The binder covered a mostly helical surface of a DUF982 domain-containing protein from Hyphomicrobiales, where exposed methionines and aromatic rings lay among acidic side chains. The binder itself was a nanobody, which met this surface with its three CDR loops and part of its framework.

Target sequence: MRDSWETPVKVMFNGDTRDSASTMDAADCVFSCCPEESGPVYDTAMRCFAEVFDERQSPTKARDAFVELIESSPSIEIVATR

Starting nanobody: QVQLVESGGGLVQAGGSLRLSCVVSGSVSGGYLMGWYRQAPGKQRELVAAIHSRGNTFYVDSVKGRFTISKDNAKKTVYLQMNSLKPEDTADYFCNLYLRGRGPEIVWGQGTQVTVSS

Backbone model:
Amino acid sequence: MRDSWETPVKVMFNGDTRDSASTMDAADCVFSCCPEESGPVYDTAMRCFAEVFDERQSPTKARDAFVELIESSPSIEIVATR
Amino acid sequence: QVQLVESGGGLVQAGGSLRLSCVVSGSVSGGYLMGWYRQAPGKQRELVAAIHSRGNTFYVDSVKGRFTISKDNAKKTVYLQMNSLKPEDTADYFCNLYLRGRGPEIVWGQGTQVTVSS
Repeated sequence: MRDSWETPVKVMFNGDTRDSASTMDAADCVFSCCPEESGPVYDTAMRCFAEVFDERQSPTKARDAFVELIESSPSIEIVATR
Repeated sequence: QVQLVESGGGLVQAGGSLRLSCVVSGSVSGGYLMGWYRQAPGKQRELVAAIHSRGNTFYVDSVKGRFTISKDNAKKTVYLQMNSLKPEDTADYFCNLYLRGRGPEIVWGQGTQVTVSS
């Protein structure tokens, strides 16, 4: 299985910039930046990541779920200019 | 070469408890995420709980408040404490380890059967 995104998602949290280029990168980001996050968008993203790890879902779907989660989070920004 | 060895499965009455263990053998470098999954007969394997190397955890709704995932870094072991077990928890339980870097991205254990009788 190849867990790699063509276009990484760059995010900013607490002044730090992080690149997520895979489902594993996204999971690391969520666990680091969103430790108290909950709700349906968060649960959906985590389940989608797990399905990718189980080879039942495409990494592209995990990327979409990650972007949706970040866009719904007040603490994290997608970096458009970096 | 990394391997995962699960133990702790068995037959237990409803309302009972079991503690599953997943021991990591071999060398692990870089970041990792470990999870417990289960597969009931005729169903797809599903996530139960996950733990990040930083200690953060995730649980699916059906096990929140009943199951606890934890780790012991000194023993290279991840645990799943299962309390208040129900017949619907009957499944093969698998641990996995998602590794960054070279080699296989995901390592799975062989699984351990949990059977909850009423």

Residues are numbered sequentially along each chain, not by an antibody scheme. Every structure, and every gain, loss or neutral result, was a computational estimate rather than a measurement. Each step was compared with the current lead, initially the starting nanobody.

## Step 1: F58V + R100K

The binder's Phe58, in CDR2, rested against target Phe31, Tyr42 and Met46. Its Arg100, in CDR3, touched target Met24 and formed salt bridges with Asp25 and Asp28. Substituting valine and lysine was predicted to impair binding severely. No reliable pose emerged, but since lysine kept the charge, the lost ring was the likelier cause.

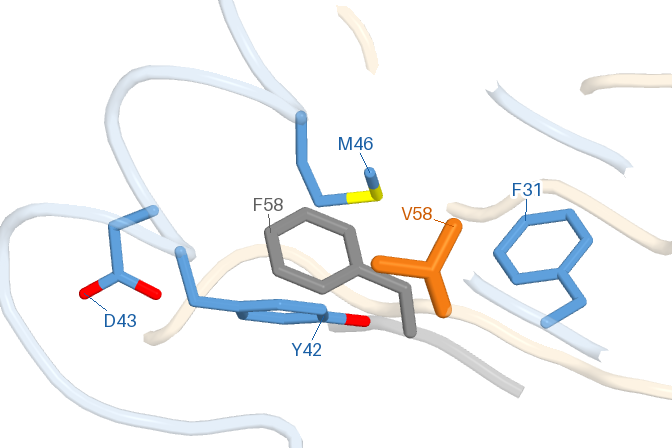
F58V beside target Phe31, Tyr42 and Met46, with the old side chain gray, the new one orange and target residues blue. These views use one predicted model apiece and draw its polar contacts as dashes; the text counts only contacts that most of the models share.

## Step 2: N56S + I106Y

Binder Asn56 (CDR2) lay against target Phe31, and binder Ile106 (CDR3) against target Phe53. The variant scored below the current lead. It could not be placed with confidence, leaving the cause unclear.

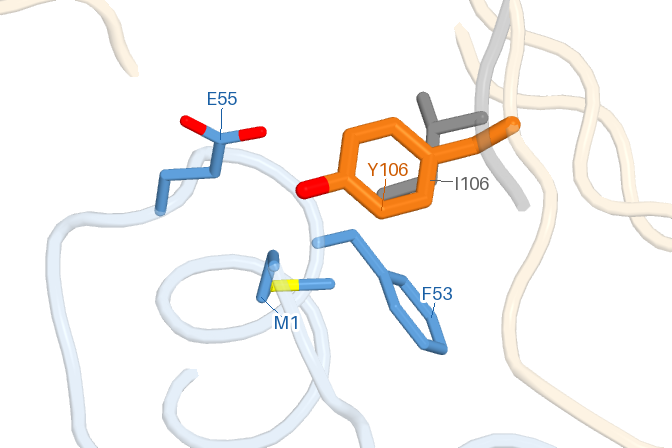
I106Y laid onto the earlier pose, near target Met1, Phe53 and Glu55.

## Step 3: G31A + N56Y

Binder Gly31, in CDR1, only grazed target Met24, while binder Asn56 met target Phe31. Enlarging both was predicted to be harmful. Crowding was conceivable, but there was no dependable pose to show it.

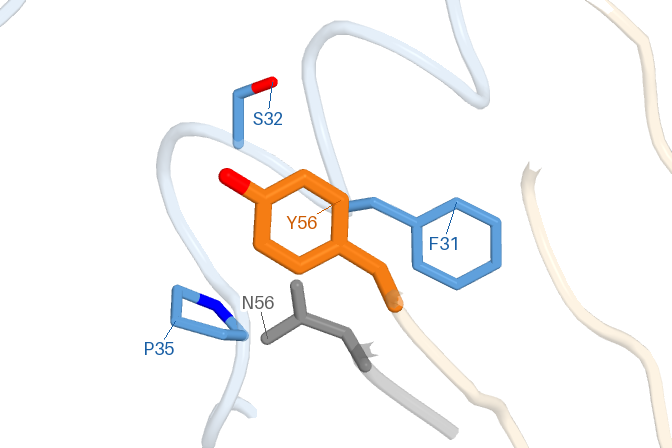
N56Y near target Phe31, Ser32 and Pro35.

## Step 4: F58S + R100Y

These substitutions replaced the binder's ring against target Phe31, Tyr42 and Met46, and its positive charge beside target Asp25 and Asp28. The pair was predicted to impair binding. The pose was uncertain, and either lost packing or lost salt bridges could have been responsible.

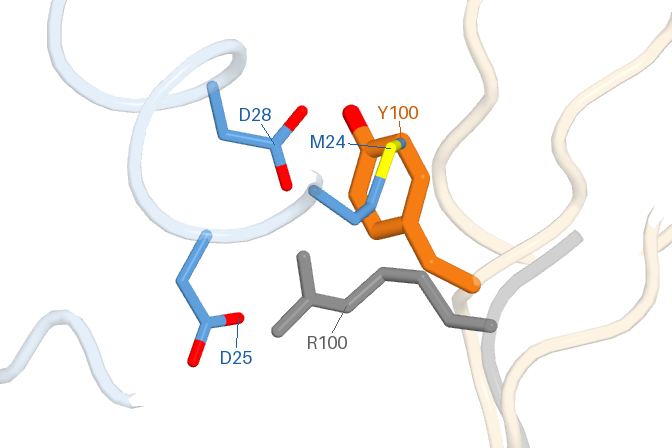
R100Y laid onto the earlier pose, near target Met24, Asp25 and Asp28.

## Step 5: G31I + Y98L

Binder Gly31 skimmed target Met24, and binder Tyr98, in CDR3, touched target Met24 and Phe53 while hydrogen-bonding to Asp3. This variant scored above the starting design and became the current lead.

Leu98 kept both nonpolar contacts without the hydrogen bond. Ile31 found no steady partner, but neighboring binder Tyr32 now touched target Met24 and Asp28 and bonded to the Met24 backbone, so the benefit may have been partly indirect.

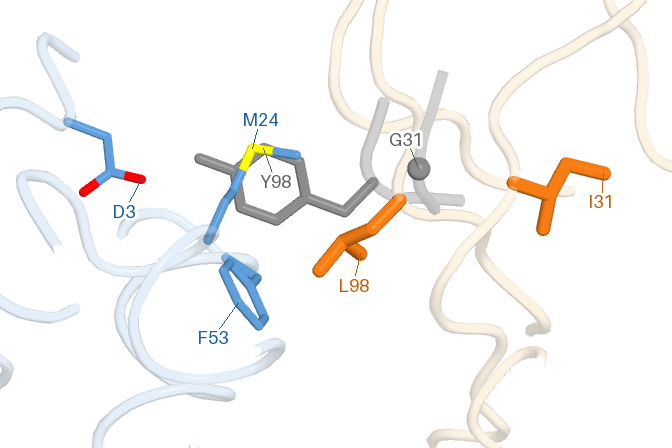
Y98L and G31I with target Asp3, Met24 and Phe53.

## Step 6: F58L + L99F

Binder Phe58 sat against target Phe31, Tyr42 and Met46, whereas binder Leu99, in CDR3, hardly reached target Met24. Exchanging their side chains was predicted to be very harmful. No trustworthy pose resulted. Leucine may have been a poor substitute for a flat ring among aromatic neighbors, though the bulkier Phe99 could also have contributed.

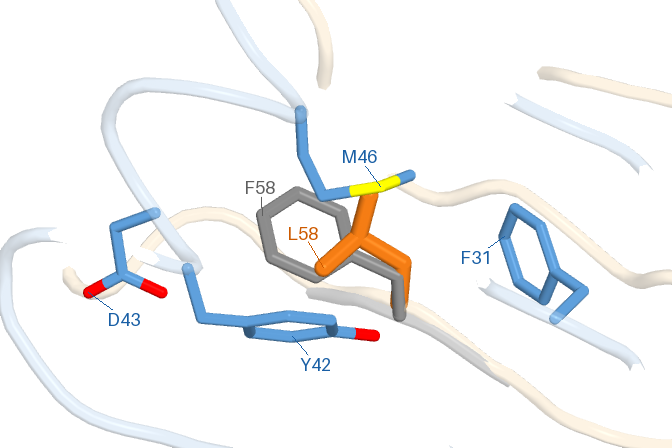
F58L laid onto the earlier pose, near target Phe31, Tyr42 and Met46.

## Step 7: L33I + R100K

In the current lead, binder Leu33 (CDR1) touched target Phe31, and binder Arg100 paired with target Asp28. These conservative substitutions were predicted to improve binding, and both were carried forward.

Ile33 reached target Met24, Ala27 and Phe31. Lys100 touched target Met24 and bridged Asp25 and Asp28, although it approached the target's like-charged Arg18. Broader packing and charge pairing probably outweighed the loss of binder Tyr32's contacts.

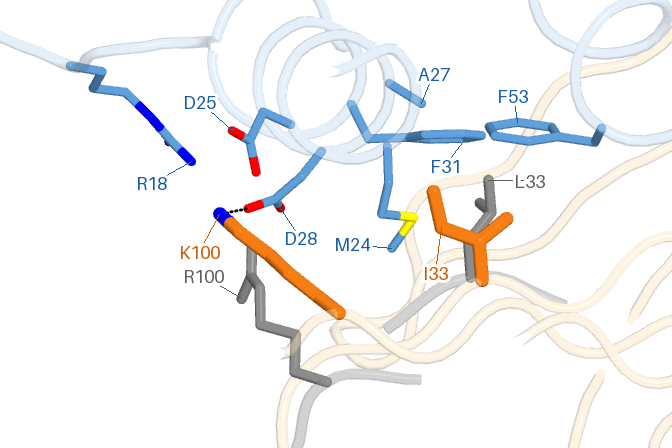
R100K and L33I with target Arg18, Met24, Asp25, Ala27, Asp28 and Phe31.

## Step 8: F58Y + K100S

Binder Phe58 faced target Phe31, Tyr42 and Met46, and binder Lys100 paired with target Asp25 and Asp28. The variant scored level with the current lead, which was retained. Tyr58 preserved the ring contacts and added a hydrogen bond to target Asp43, while Ser100 lost the salt bridges. Either these effects offset each other or neither mattered much.

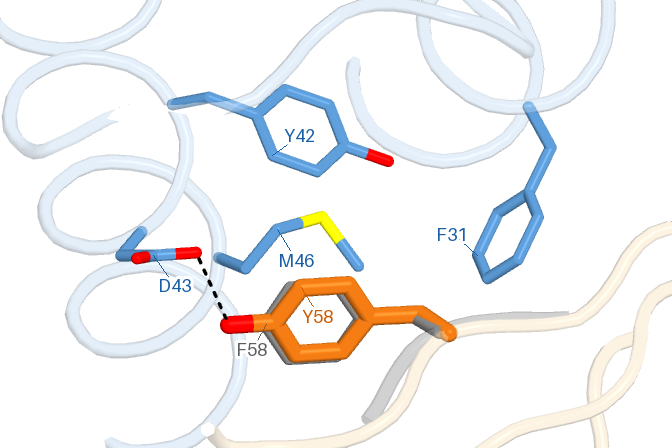
F58Y with target Phe31, Tyr42, Asp43 and Met46.

## Step 9: N56M + F58R

Binder Asn56 and Phe58 both leaned on target Phe31, with the ring also reaching target Tyr42 and Met46. Their replacement scored far below the current lead. Although no pose was convincing, a flexible, charged arginine plausibly suited this largely nonpolar patch poorly. Methionine's share could not be separated.

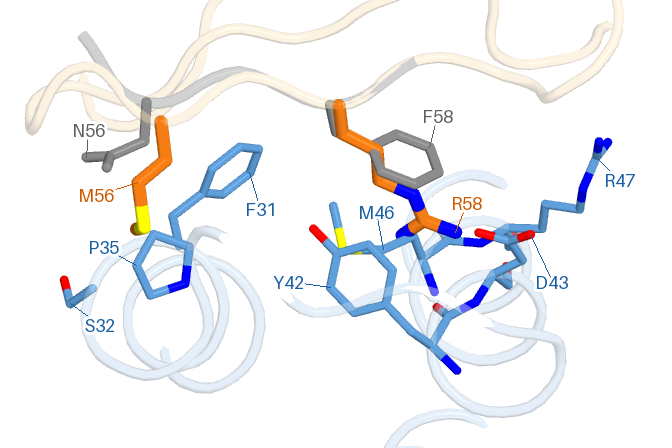
F58R and N56M laid onto the earlier pose, near target Phe31, Pro35, Tyr42 and Met46.

## Step 10: L98Q + P104A

Within the binder's CDR3, Leu98 touched target Met24 and Phe53, and Pro104 touched target Asp3. The substitutions were predicted to be harmless but were not kept. Gln98 held only target Phe53, Ala104 had no steady partner, and binder Ile106 slipped off that phenylalanine, suggesting some slack in this region.

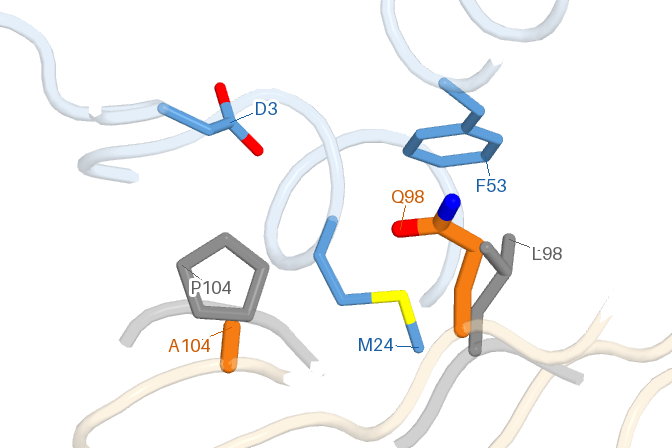
L98Q and P104A with target Asp3, Met24 and Phe53.

## Step 11: S53Y + P104L

Binder Ser53, in CDR2, had no stable contact, and binder Pro104 met only target Asp3. Together the substitutions were predicted to be helpful, and the variant became the current lead.

Leu104 extended over target Asp3, Met24 and Phe53, whereas Tyr53 merely brushed target Asp28. Binder Asn56 traded packing on target Phe31 for a hydrogen bond to its backbone, and binder Lys100 lost target Asp28. Better coverage around target Met24 was a plausible reason, though neither substitution was tested alone.

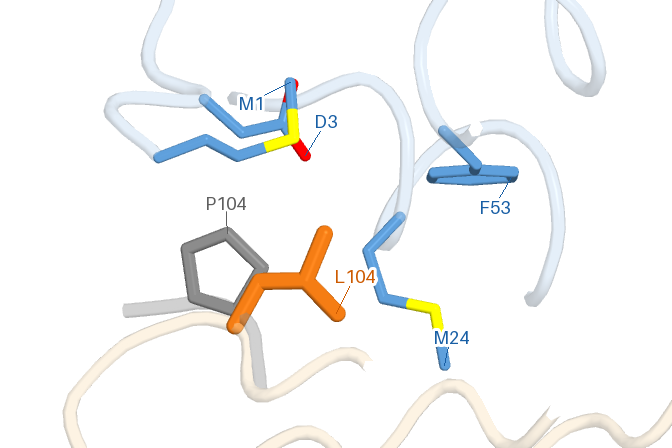
P104L with target Met1, Asp3, Met24 and Phe53.

## Step 12: A50S + L104G

The binder's Ala50, in CDR2, lightly touched target Phe31, and its Leu104 spanned target Asp3, Met24 and Phe53. This pair was predicted to impair binding. Ser50 made only glancing contacts, Gly104 scarcely reached target Met24, and binder Ile33 lost that methionine. Reduced packing or a more flexible CDR3 may have been the cost.

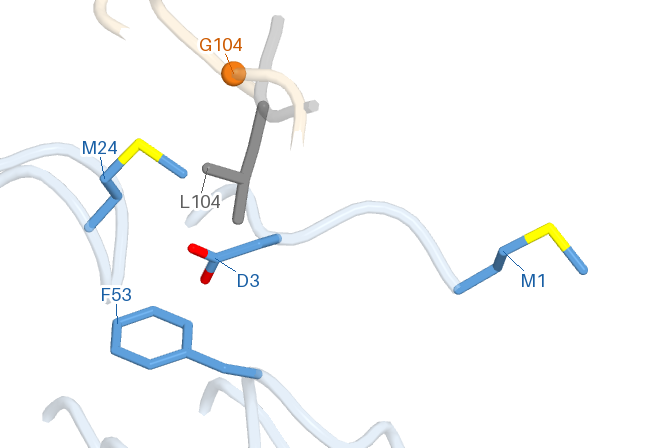
L104G with target Met1, Asp3, Met24 and Phe53.

## Step 13: R54S + F58Y

Binder Arg54, in CDR2, had no steady partner, unlike binder Phe58 on target Phe31, Tyr42 and Met46. Predicted binding was essentially unchanged, and the current lead stood. Ser54 stayed unengaged, and Tyr58 again kept the packing and bonded to target Asp43. The ring seemed to matter more than the hydroxyl.

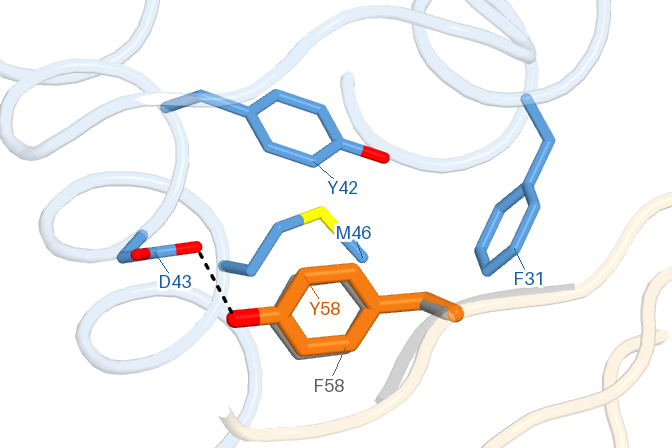
F58Y beside target Phe31, Tyr42, Asp43 and Met46.

## Step 14: R54Y + L98R

Binder Arg54 made no lasting contact, while binder Leu98 lay on target Met24 and Phe53. The variant scored below the current lead. Tyr54 remained free, and Arg98 kept both contacts while adding a salt bridge to target Asp3. However, binder Leu104 lost target Phe53, and binder Lys100 switched from target Asp25 to Asp28. Accommodating a long, charged side chain may have cost more than the bridge returned.

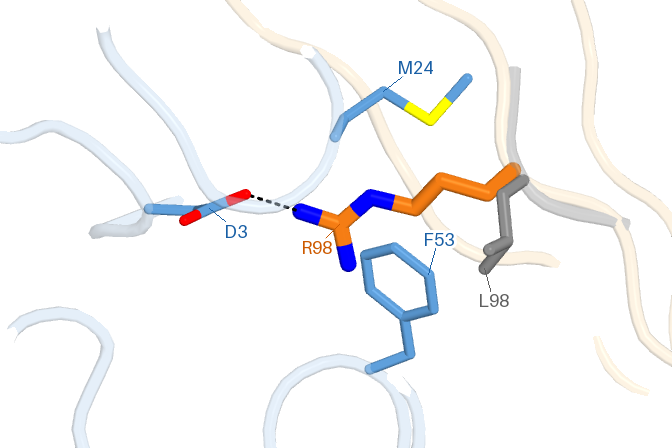
L98R with target Asp3, Met24 and Phe53.

## Step 15: R54S + L104N

The binder's unengaged Arg54 was replaced along with its Leu104, which covered target Asp3, Met24 and Phe53. The change was predicted to be harmless but was not adopted. Ser54 found no partner, and Asn104 touched only target Met24, hinting that this contact was sufficient.

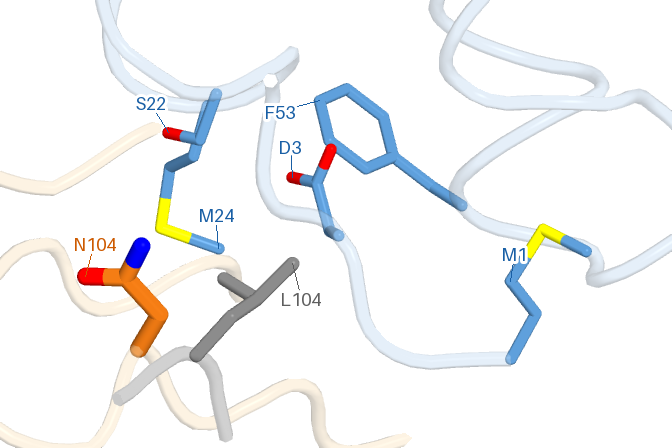
L104N with target Asp3, Ser22, Met24 and Phe53.

## Step 16: F58Y + L98A

Binder Phe58 contacted target Phe31, Tyr42 and Met46, and binder Leu98 contacted target Met24 and Phe53. The result scored about even with the current lead, which stayed. Tyr58 bonded to target Asp43, and Ala98 retained only target Phe53. New hydrogen bonds from binder Tyr37 and Leu104 to the target's backbone may have offset the smaller side chain.

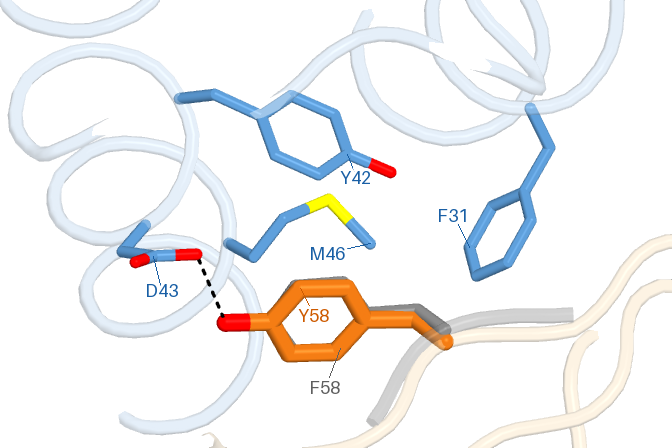
F58Y near target Phe31, Tyr42, Asp43 and Met46.

## Step 17: I33M + Y53W

Binder Ile33 nestled against target Met24, Ala27 and Phe31, while binder Tyr53 grazed target Asp28. The substitutions were predicted to impair binding greatly. Met33 kept only target Phe31, Trp53 had no steady contact, and binder Asn56 and Lys100 lost their hydrogen bond and salt bridge, respectively. Isoleucine's compact, branched shape probably fitted better, though the bulky tryptophan could also have disturbed CDR2.

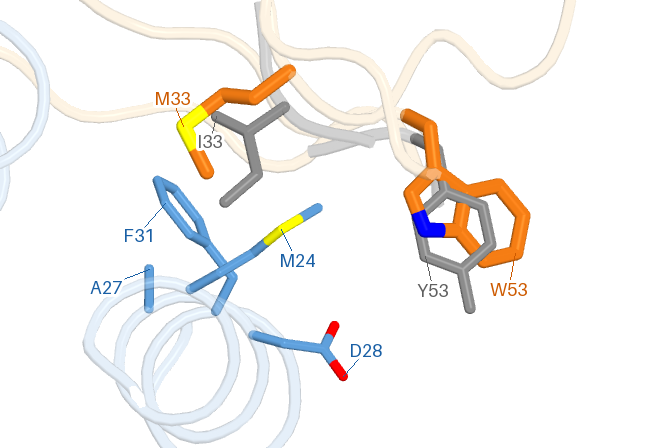
I33M and Y53W with target Met24, Ala27, Asp28 and Phe31.

## What the predictions favored

The best design came from step 11. It carried G31I + L33I + S53Y + Y98L + R100K + P104L and scored far above the start in predicted binding.

Final nanobody: QVQLVESGGGLVQAGGSLRLSCVVSGSVSGIYIMGWYRQAPGKQRELVAAIHYRGNTFYVDSVKGRFTISKDNAKKTVYLQMNSLKPEDTADYFCNLLLKGRGLEIVWGQGTQVTVSS

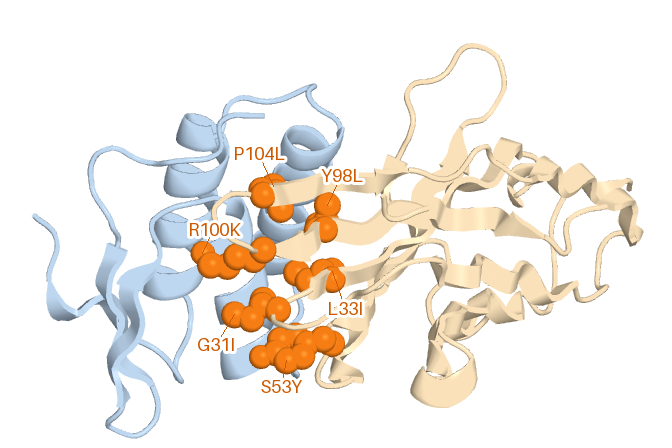
The final complex, with the target pale blue, the binder pale orange and side chains that differ from the start as orange spheres.

Because substitutions came in pairs, individual preferences remained inferences. The predictions favored phenylalanine or tyrosine at binder position 58, against target Phe31, Tyr42 and Met46, and isoleucine at binder position 33, spanning target Met24, Ala27 and Phe31. Binder leucines 98 and 104 suited target Met24 and Phe53, although glutamine or alanine at 98 and asparagine at 104 were tolerated. Binder Lys100 complemented the target's aspartates without appearing essential.

Untested binder contacts also persisted: His52 with target Asp28 and Phe31, and framework Tyr37, Gln44, Arg45, Leu47 and Trp108 around target Ala50, Asp54 and Arg56.

On the binder, the predictions argued most consistently against losing the ring at 58. More tentatively, they disfavored replacing Asn56 or placing methionine at 33, arginine at 98 or glycine at 104.